User: The target is small ubiquitin-related modifier 2-like from the cat family, a member of the SUMO group of protein tags.

Target sequence: MGDEKPMEGVKTESNDYSNLKMVGQNASVGQFSIKMHISLSKIMEAYCEQQDLSMRQIRFQSDGQPINATDTPAQLDMEDEDTIMGSRI

Starting minibinder, 70 residues: DRKPPPPRLTIERKGDRVTFRVEGKAHIDGDVIEAIFTQAVPKNSPEIEKVYRKYLSLFERALARLAANQ

The two are predicted to dock like this:
């Protein structure tokens, strides 16, 4: 008898989505619940809208590496609660 | 899947800081993304009113997006 952990698939919001944080330099935080295949540029755009910034005014990094516009959480092997750092250029 | 919760604006004073929080949807290229924005500001900061207006505007935009999708 194998160990059959109940599939929490009924909590698809947890399995289909990641909670990612964008942290800026002015003590602002954007927390986004997005699907793993959605381009990270979408949340970068949402954060910029909230900050009244253009994408050209800010650099986003994950683990110290620049994020490409077409990267997805899945492609970067991001985990729930991972943080993206935003720094003004 | 599930219906997103309605937008909410919260302003909370704790100690020497005021925290602004907006929960809601962000609309990008036809996609709806659930988002929570927060910012904590010292209560005596001259920037309190500016941050309040920013968060009020964000809340109003989230409400407009919800109305457009209902």
């Amino acid at each position: 008898m194998g160990d059959e952990k109940p599939m929490e698939g009924v909590k698809t919001e947890s399995n289909d989505y990641s909670n990612l944080k964008m942290v800026g330099q002015n003590a602002s935080v954007g927390q986004f619940s997005i699907k793993m295949h959605i381009s990270l540029s979408k949340i970068m755009e949402a954060y910029c809208e909230q900050q009244d910034l253009s994408m050209r005014q800010i650099r986003f990094q994950s683990d110290g590496q620049p994020i490409n516009a077409t990267d997805t959480p899945a492609q970067l092997d991001m985990e729930d609660e991972d943080t993206i750092m935003g720094s003004r250029i | 899947d599930r219906k997103p919760p309605p937008p909410r604006l919260t302003i909370e004073r704790k100690g020497d800081r005021v925290t602004f929080r907006v929960e809601g949807k962000a609309h990008i290229d036809g996609d709806v993304i659930e988002a929570i924005f927060t910012q904590a500001v010292p209560k005596n900061s001259p920037e309190i009113e500016k941050v309040y207006r920013k968060y009020l505007s964000l809340f109003e935009r989230a409400l407009a997006r919800l109305a457009a999708n209902q």

Where is the site?

Expert: It spans the target's strand from Ser28 to Ile34, the helix face from Lys42 to Gln50, and nearby loops. The binder pairs its third strand with that strand and lays its helix alongside. All structures and binding outcomes here are computer predictions, not measurements. Replaced residues are always the binder's, and each mutant is compared with the reference, the best design so far.

User: What do L58V and R65F do? Leu58 rests against target Gln50, and Arg65 forms a salt bridge with Glu49.

Expert: Predicted stability is essentially unchanged. Val58 and Phe65 touch the same partners, so nonpolar contact may offset the lost salt bridge.

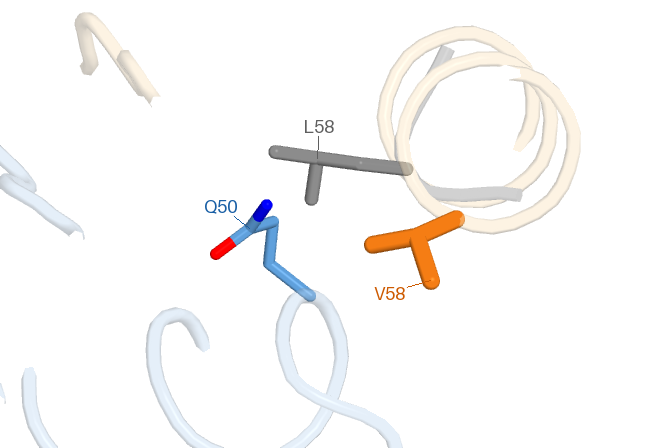
L58V beside Gln50, with the old side chain gray, the new one orange and target residues blue. Each close-up shows one of several predicted models, with close polar atoms joined by dashes; the text counts only contacts that most of the models share.

User: And A35F, I36H and Q39V? Ala35 touches target Phe32, Ile36 pairs backbones with Gln31, and Gln39 contacts Ser28 and hydrogen-bonds to Asn26's backbone.

Expert: They are predicted to destabilize the complex. No reliable binding arrangement emerges, leaving the cause uncertain, though phenylalanine may be too bulky for alanine's place.

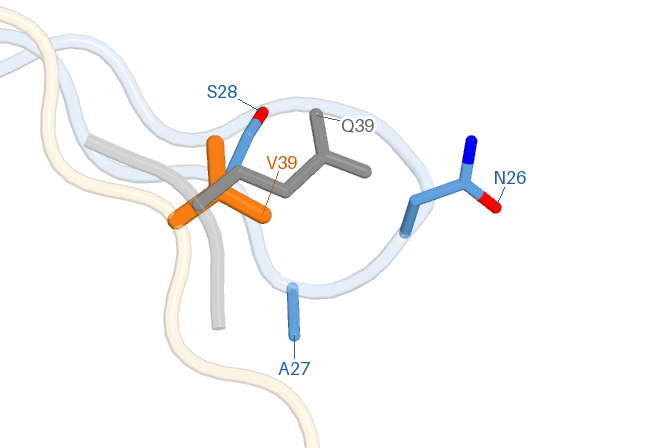
Q39V near target Asn26, Ala27 and Ser28.

User: What about D29Y, I33Y and I36T? Asp29 forms a salt bridge with target Lys42, Ile33 touches Ile34 and Lys42, and Ile36 pairs with Gln31.

Expert: The prediction hardly moves. Tyr29 leans on Lys42, while Tyr33 meets Tyr17 and pairs backbones with Ser33, perhaps balancing the lost contacts. Thr36 keeps the Gln31 pairing.

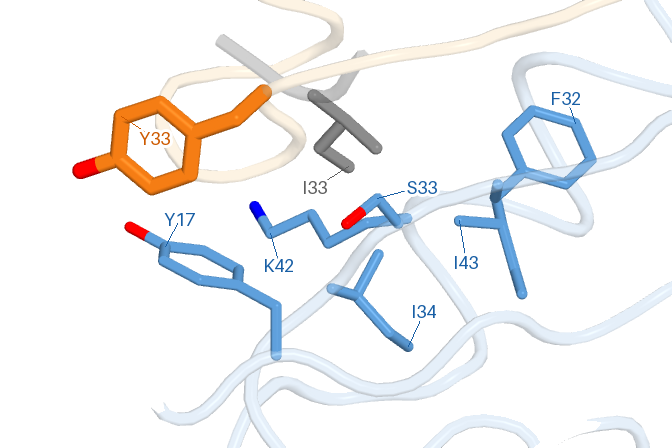
I33Y among target Tyr17, Phe32, Ile34 and Lys42.

User: How do F37M, A40L and R61K fare? Phe37 lies against target Gly30, Phe32 and Gln50, Ala40 has no lasting partner, and Arg61 forms a salt bridge with Glu49.

Expert: This mutant is predicted to destabilize the complex greatly, and it cannot be placed reliably. Losing the ring between the target's strand and helix is one plausible cause.

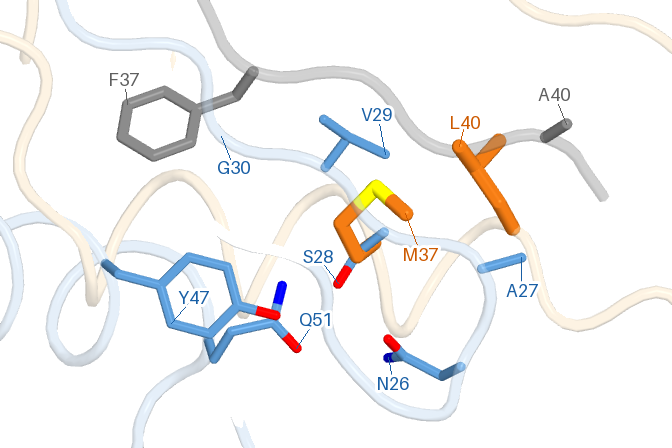
F37M and A40L near target Ala27, Gly30 and Tyr47.

User: And R2Y with I36T? Arg2 makes no regular contact, and Ile36 pairs with target Gln31.

Expert: The model sees little difference. Tyr2 also finds no partner, and Thr36 keeps the pairing, which uses the backbone rather than the side chain.

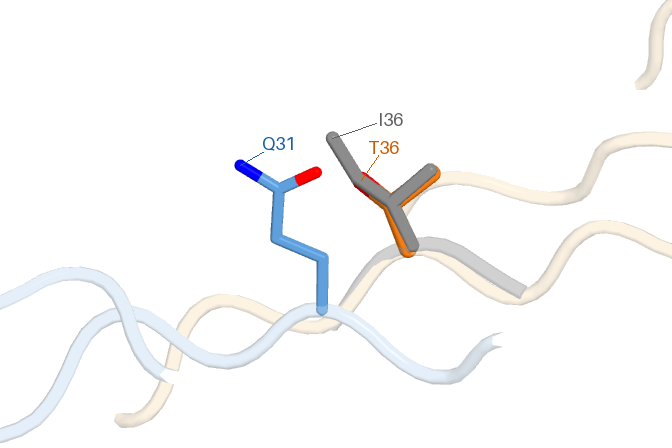
I36T beside target Gln31.

User: What about E47D and K54R? Glu47 has no stable contact, and Lys54 only grazes target Gln50, Gln51 and Asp52.

Expert: The pair is predicted to stabilize the complex greatly and becomes the reference. Arg54 forms a salt bridge with Asp52, and binder Leu58 now touches that residue too. Binder Tyr55 and Phe59 gain backbone hydrogen bonds with Gln50, while Gln39 loses contacts. Asp47 has no partner, so arginine's reach and broad charged tip probably matter most, although neither replacement appears alone.

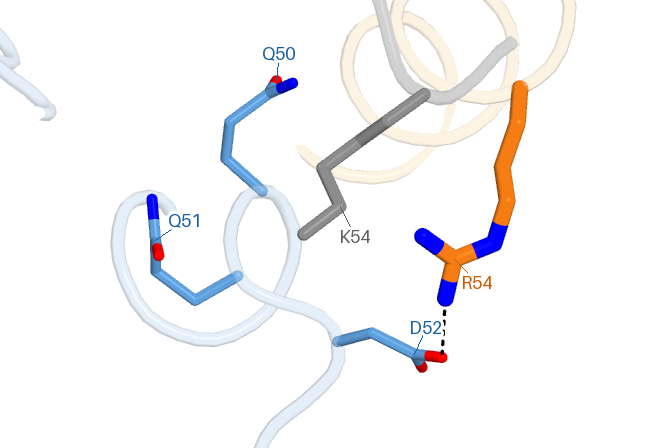
K54R near target Gln50, Gln51 and Asp52.

User: And P4F, I28V and Y55F? Pro4 has no regular partner, Ile28 touches target Lys42, and Tyr55 lies against Gln50 with a backbone hydrogen bond.

Expert: Together they are predicted to stabilize the complex, so all three carry into a new reference. Val28 and Phe55 keep those contacts, Phe4 adds none, and binder Thr38 gains a backbone hydrogen bond with Ser28. The tyrosine hydroxyl seems dispensable, but no single replacement can be credited.

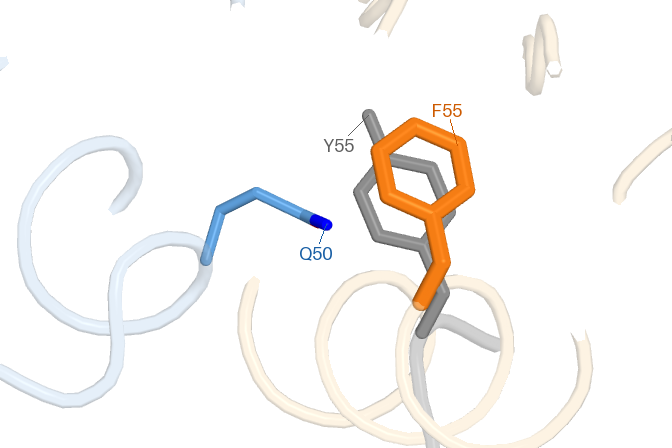
Y55F beside target Gln50.

User: What do E34V and Q39E do? Glu34 pairs backbones with target Ser33, and Gln39 brushes Ala27 and Ser28.

Expert: They leave predicted stability about level. Val34 keeps the pairing and leans on Ser33, and Glu39 touches Ser28. Both side chains seem peripheral.

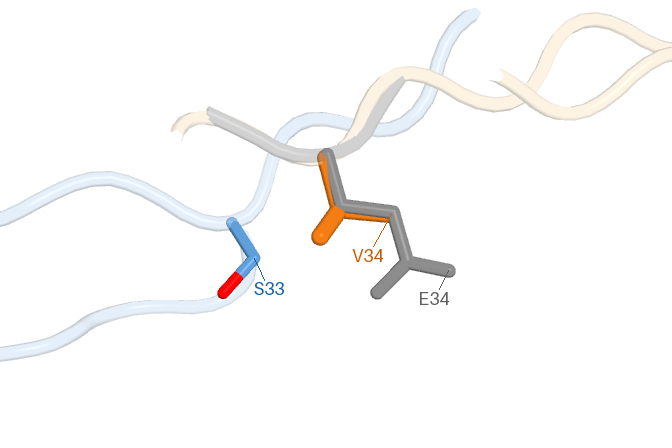
E34V beside target Ser33.

User: Suppose K25A joins E34V and Q39E? Lys25 has no lasting target contact.

Expert: Again the predicted effect is negligible. Ala25 finds no partner, Val34 stays paired, and Glu39 merely skims the target, suggesting that these charges matter little.

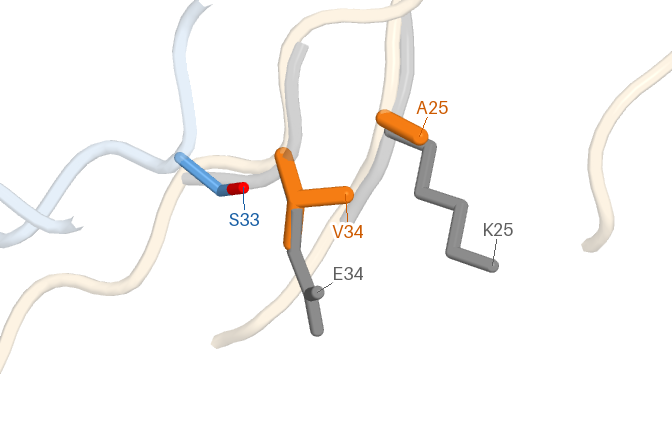
E34V and K25A, with target Ser33.

User: How about V28M, I33L and A40L? Val28 touches target Lys42, Ile33 touches Ile34 and Ile38, and Ala40 grazes Ala27.

Expert: These are predicted to destabilize the complex severely. Met28 reaches Ile38, but Leu33 and binder Asp31 lose it, and binder Thr38's bond with Ser28 disappears. The reshaped side chains may fit poorly around Ile38. Leu40 still only grazes Ala27, yet it featured in an earlier large loss and is also suspect.

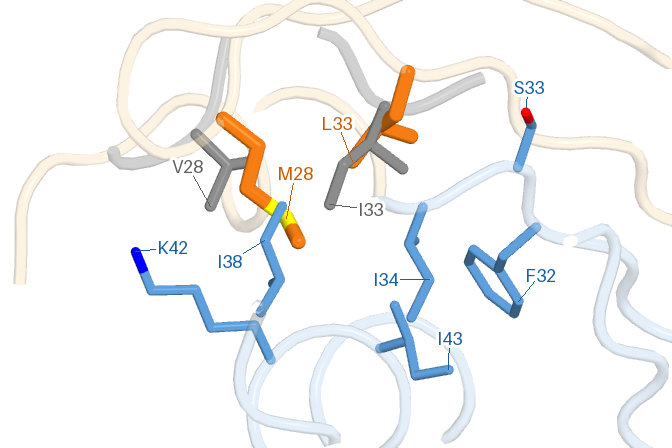
I33L and V28M near target Ile34, Ile38 and Lys42.

User: And H27R, E34V and I48L? Only Glu34 has a regular partner, target Ser33.

Expert: The complex is predicted to be about as stable as before. Val34 keeps its pairing, and Arg27 and Leu48 stay out of contact, which probably explains the tolerance.

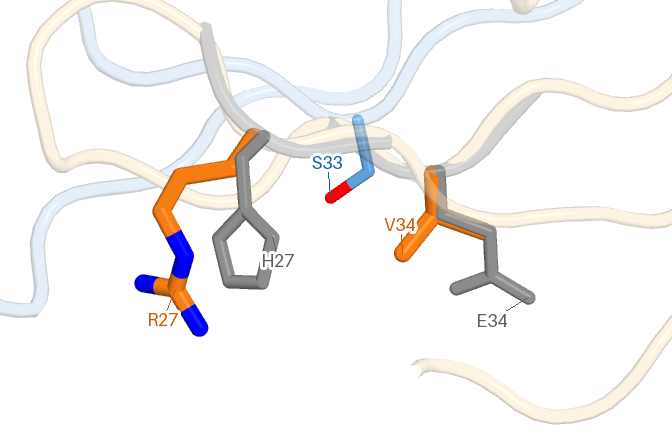
E34V and H27R, with target Ser33.

User: What about Q39E with Y52L? Gln39 brushes target Ala27 and Ser28, and Tyr52 has no lasting partner.

Expert: The combination is predicted to destabilize the complex sharply. Glu39 touches Ser28 and Leu52 finds no partner, while binder Asp31 loses its salt bridge with Lys35 and Thr38 its Ser28 bond. Since Q39E was tolerated in other mutants, Y52L is the likelier cause, perhaps by disturbing the binder's own fold.

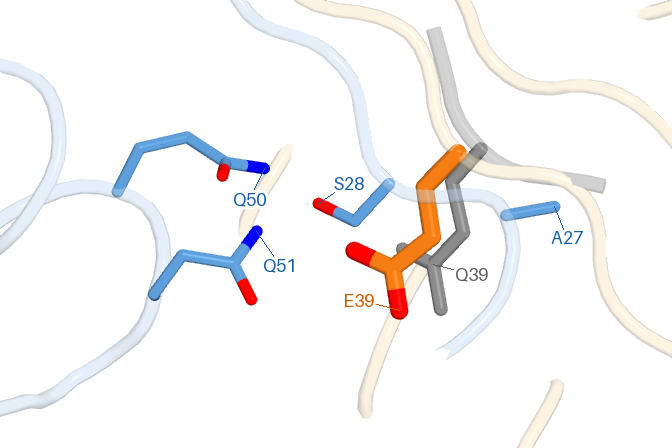
Q39E near target Ala27, Ser28, Gln50 and Gln51.

User: And R17L, E34Q and L66Y? Arg17 makes no regular contact, Glu34 pairs with target Ser33, and Leu66 rests on Lys42 and Ala46.

Expert: They too are predicted to destabilize the complex greatly. Leu17 has no partner and Gln34 stays paired, but Tyr66 loses the target helix, and binder Phe55's bond with Gln50 goes. Tyrosine may be too large for leucine's seat.

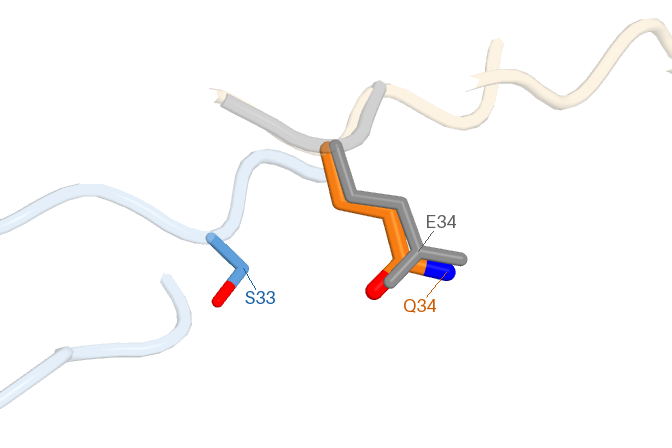
E34Q beside target Ser33.

User: How do I33Y, A35I and F37V fare? Ile33 touches target Ile34 and Ile38, Ala35 touches Phe32, and Phe37 meets Gly30, Phe32, Tyr47 and Gln50.

Expert: The mutant is predicted to destabilize the complex heavily. Tyr33 and Ile35 keep their partners, but Val37 reaches only Gln50, probably leaving the groove between strand and helix underfilled.

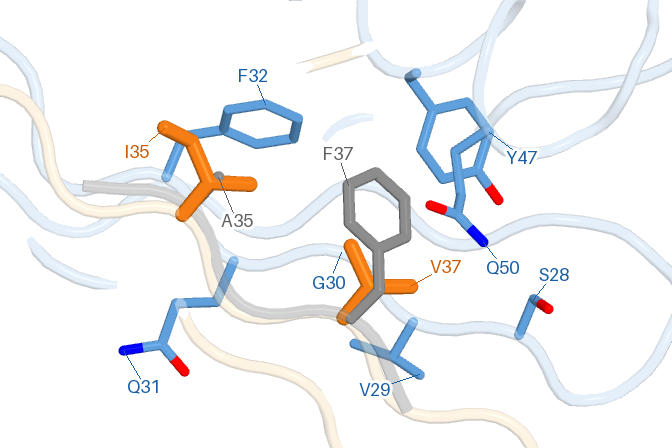
F37V and A35I near target Gly30, Phe32, Tyr47 and Gln50.

User: What about I33T, F37Y and R65Y? Ile33 and Phe37 sit as just described, and Arg65 touches target Glu45 and forms a salt bridge with Glu49.

Expert: This set is predicted to destabilize the complex greatly. The binder shifts, Thr33 trades Ile34 and Ile38 for Tyr17 and Ser33, Tyr37 loses Gly30 and Tyr47, and Tyr65 disengages. The groove may not accommodate an added hydroxyl, though the other losses could contribute.

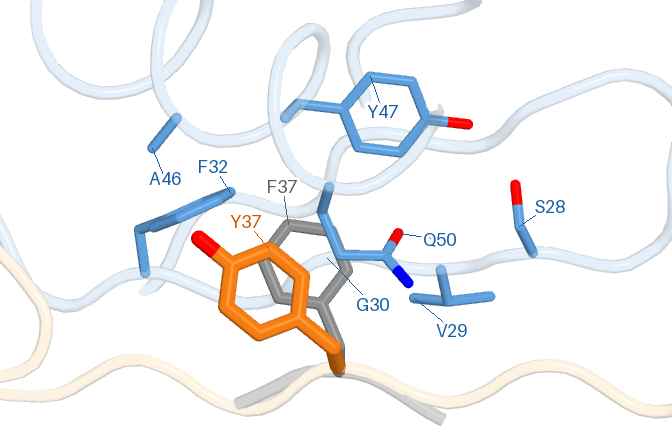
F37Y near target Gly30, Phe32, Tyr47 and Gln50.

User: And E34M, I36Y and T38Y? These positions pair backbones with target Ser33, Gln31 and Val29 respectively, and Thr38 also bonds with Ser28.

Expert: They are predicted to destabilize the complex. Tyr36 and Tyr38 stay paired and add contacts with Gln31 and Val29, but the binder moves. Met34 swaps its pairing for contact with Phe32, and the Ser28 bond and Lys35 salt bridge vanish. Bulk along this strand may disturb its alignment.

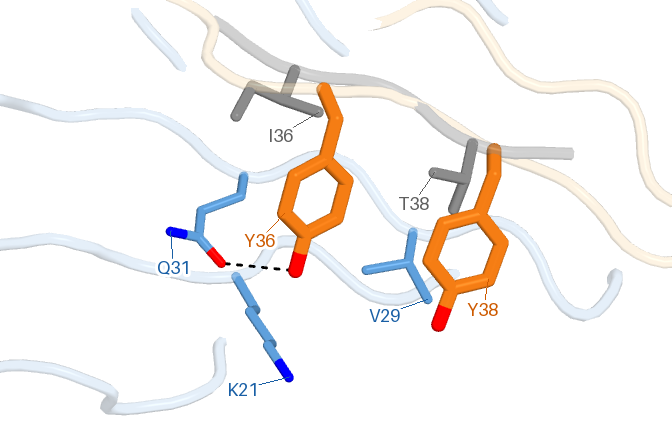
I36Y and T38Y near target Lys21, Val29 and Gln31.

User: What do I36F, A62L and R65Q do? Ile36 pairs with target Gln31, Ala62 touches Ala46, and Arg65 meets Glu45 and Glu49.

Expert: They are predicted to destabilize the complex greatly. Phe36 stays paired and leans on Gln31, but Leu62 and Gln65 lose the target, and binder Arg54's salt bridge breaks. Leucine may push the helices apart where alanine lets them sit close.

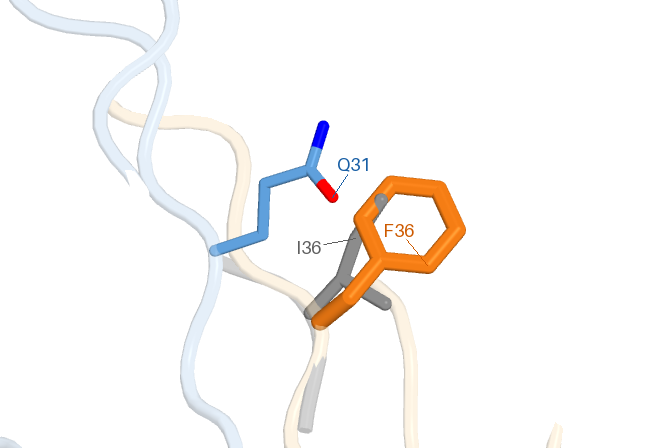
I36F beside target Gln31.

User: Which design is best overall?

Expert: The reference carrying P4F, I28V, E47D, K54R and Y55F. Relative to the start, these are predicted to stabilize the complex greatly, with a confidently modelled interface.

Final sequence: DRKFPPPRLTIERKGDRVTFRVEGKAHVDGDVIEAIFTQAVPKNSPDIEKVYRRFLSLFERALARLAANQ

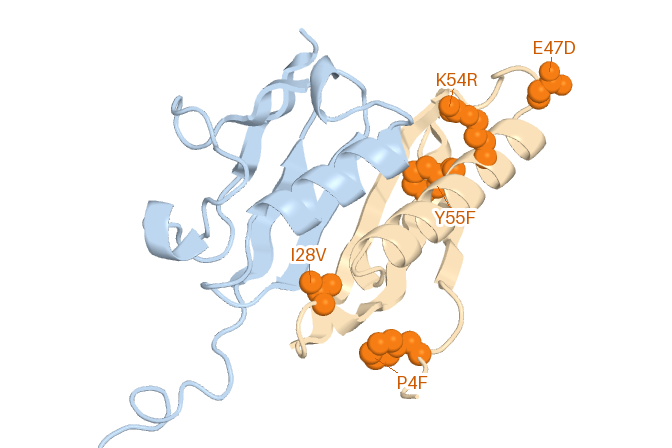
The final complex, with the target pale blue, the binder pale orange and replaced side chains as orange spheres.

User: What does this target want from a binder?

Expert: The predictions favor a strand that pairs through binder positions 34, 36 and 38 with target Ser33, Gln31 and Val29, with valine tolerated at 34 and threonine at 36. They favor binder Phe37 in the groove by Phe32 and Tyr47, small Ala35 beside it, Ile33 against Ile34 and Ile38, Val28 against Lys42, and acidic Asp31 near Lys35.

On the binder's helix, they favor Arg54 facing target Asp52, nonpolar Phe55, Leu58 and Phe59 around Gln50, and small Ala62 with Leu66 over Ala46. Arg65 suits Glu49, though its salt bridge seems dispensable in the starting design.

They disfavor replacing Phe37 or Tyr52, enlarging Ala35, Ala40, Ala62 or Leu66, and crowding the paired strand with rings. Each of these warnings is an inference from replacements made in combination.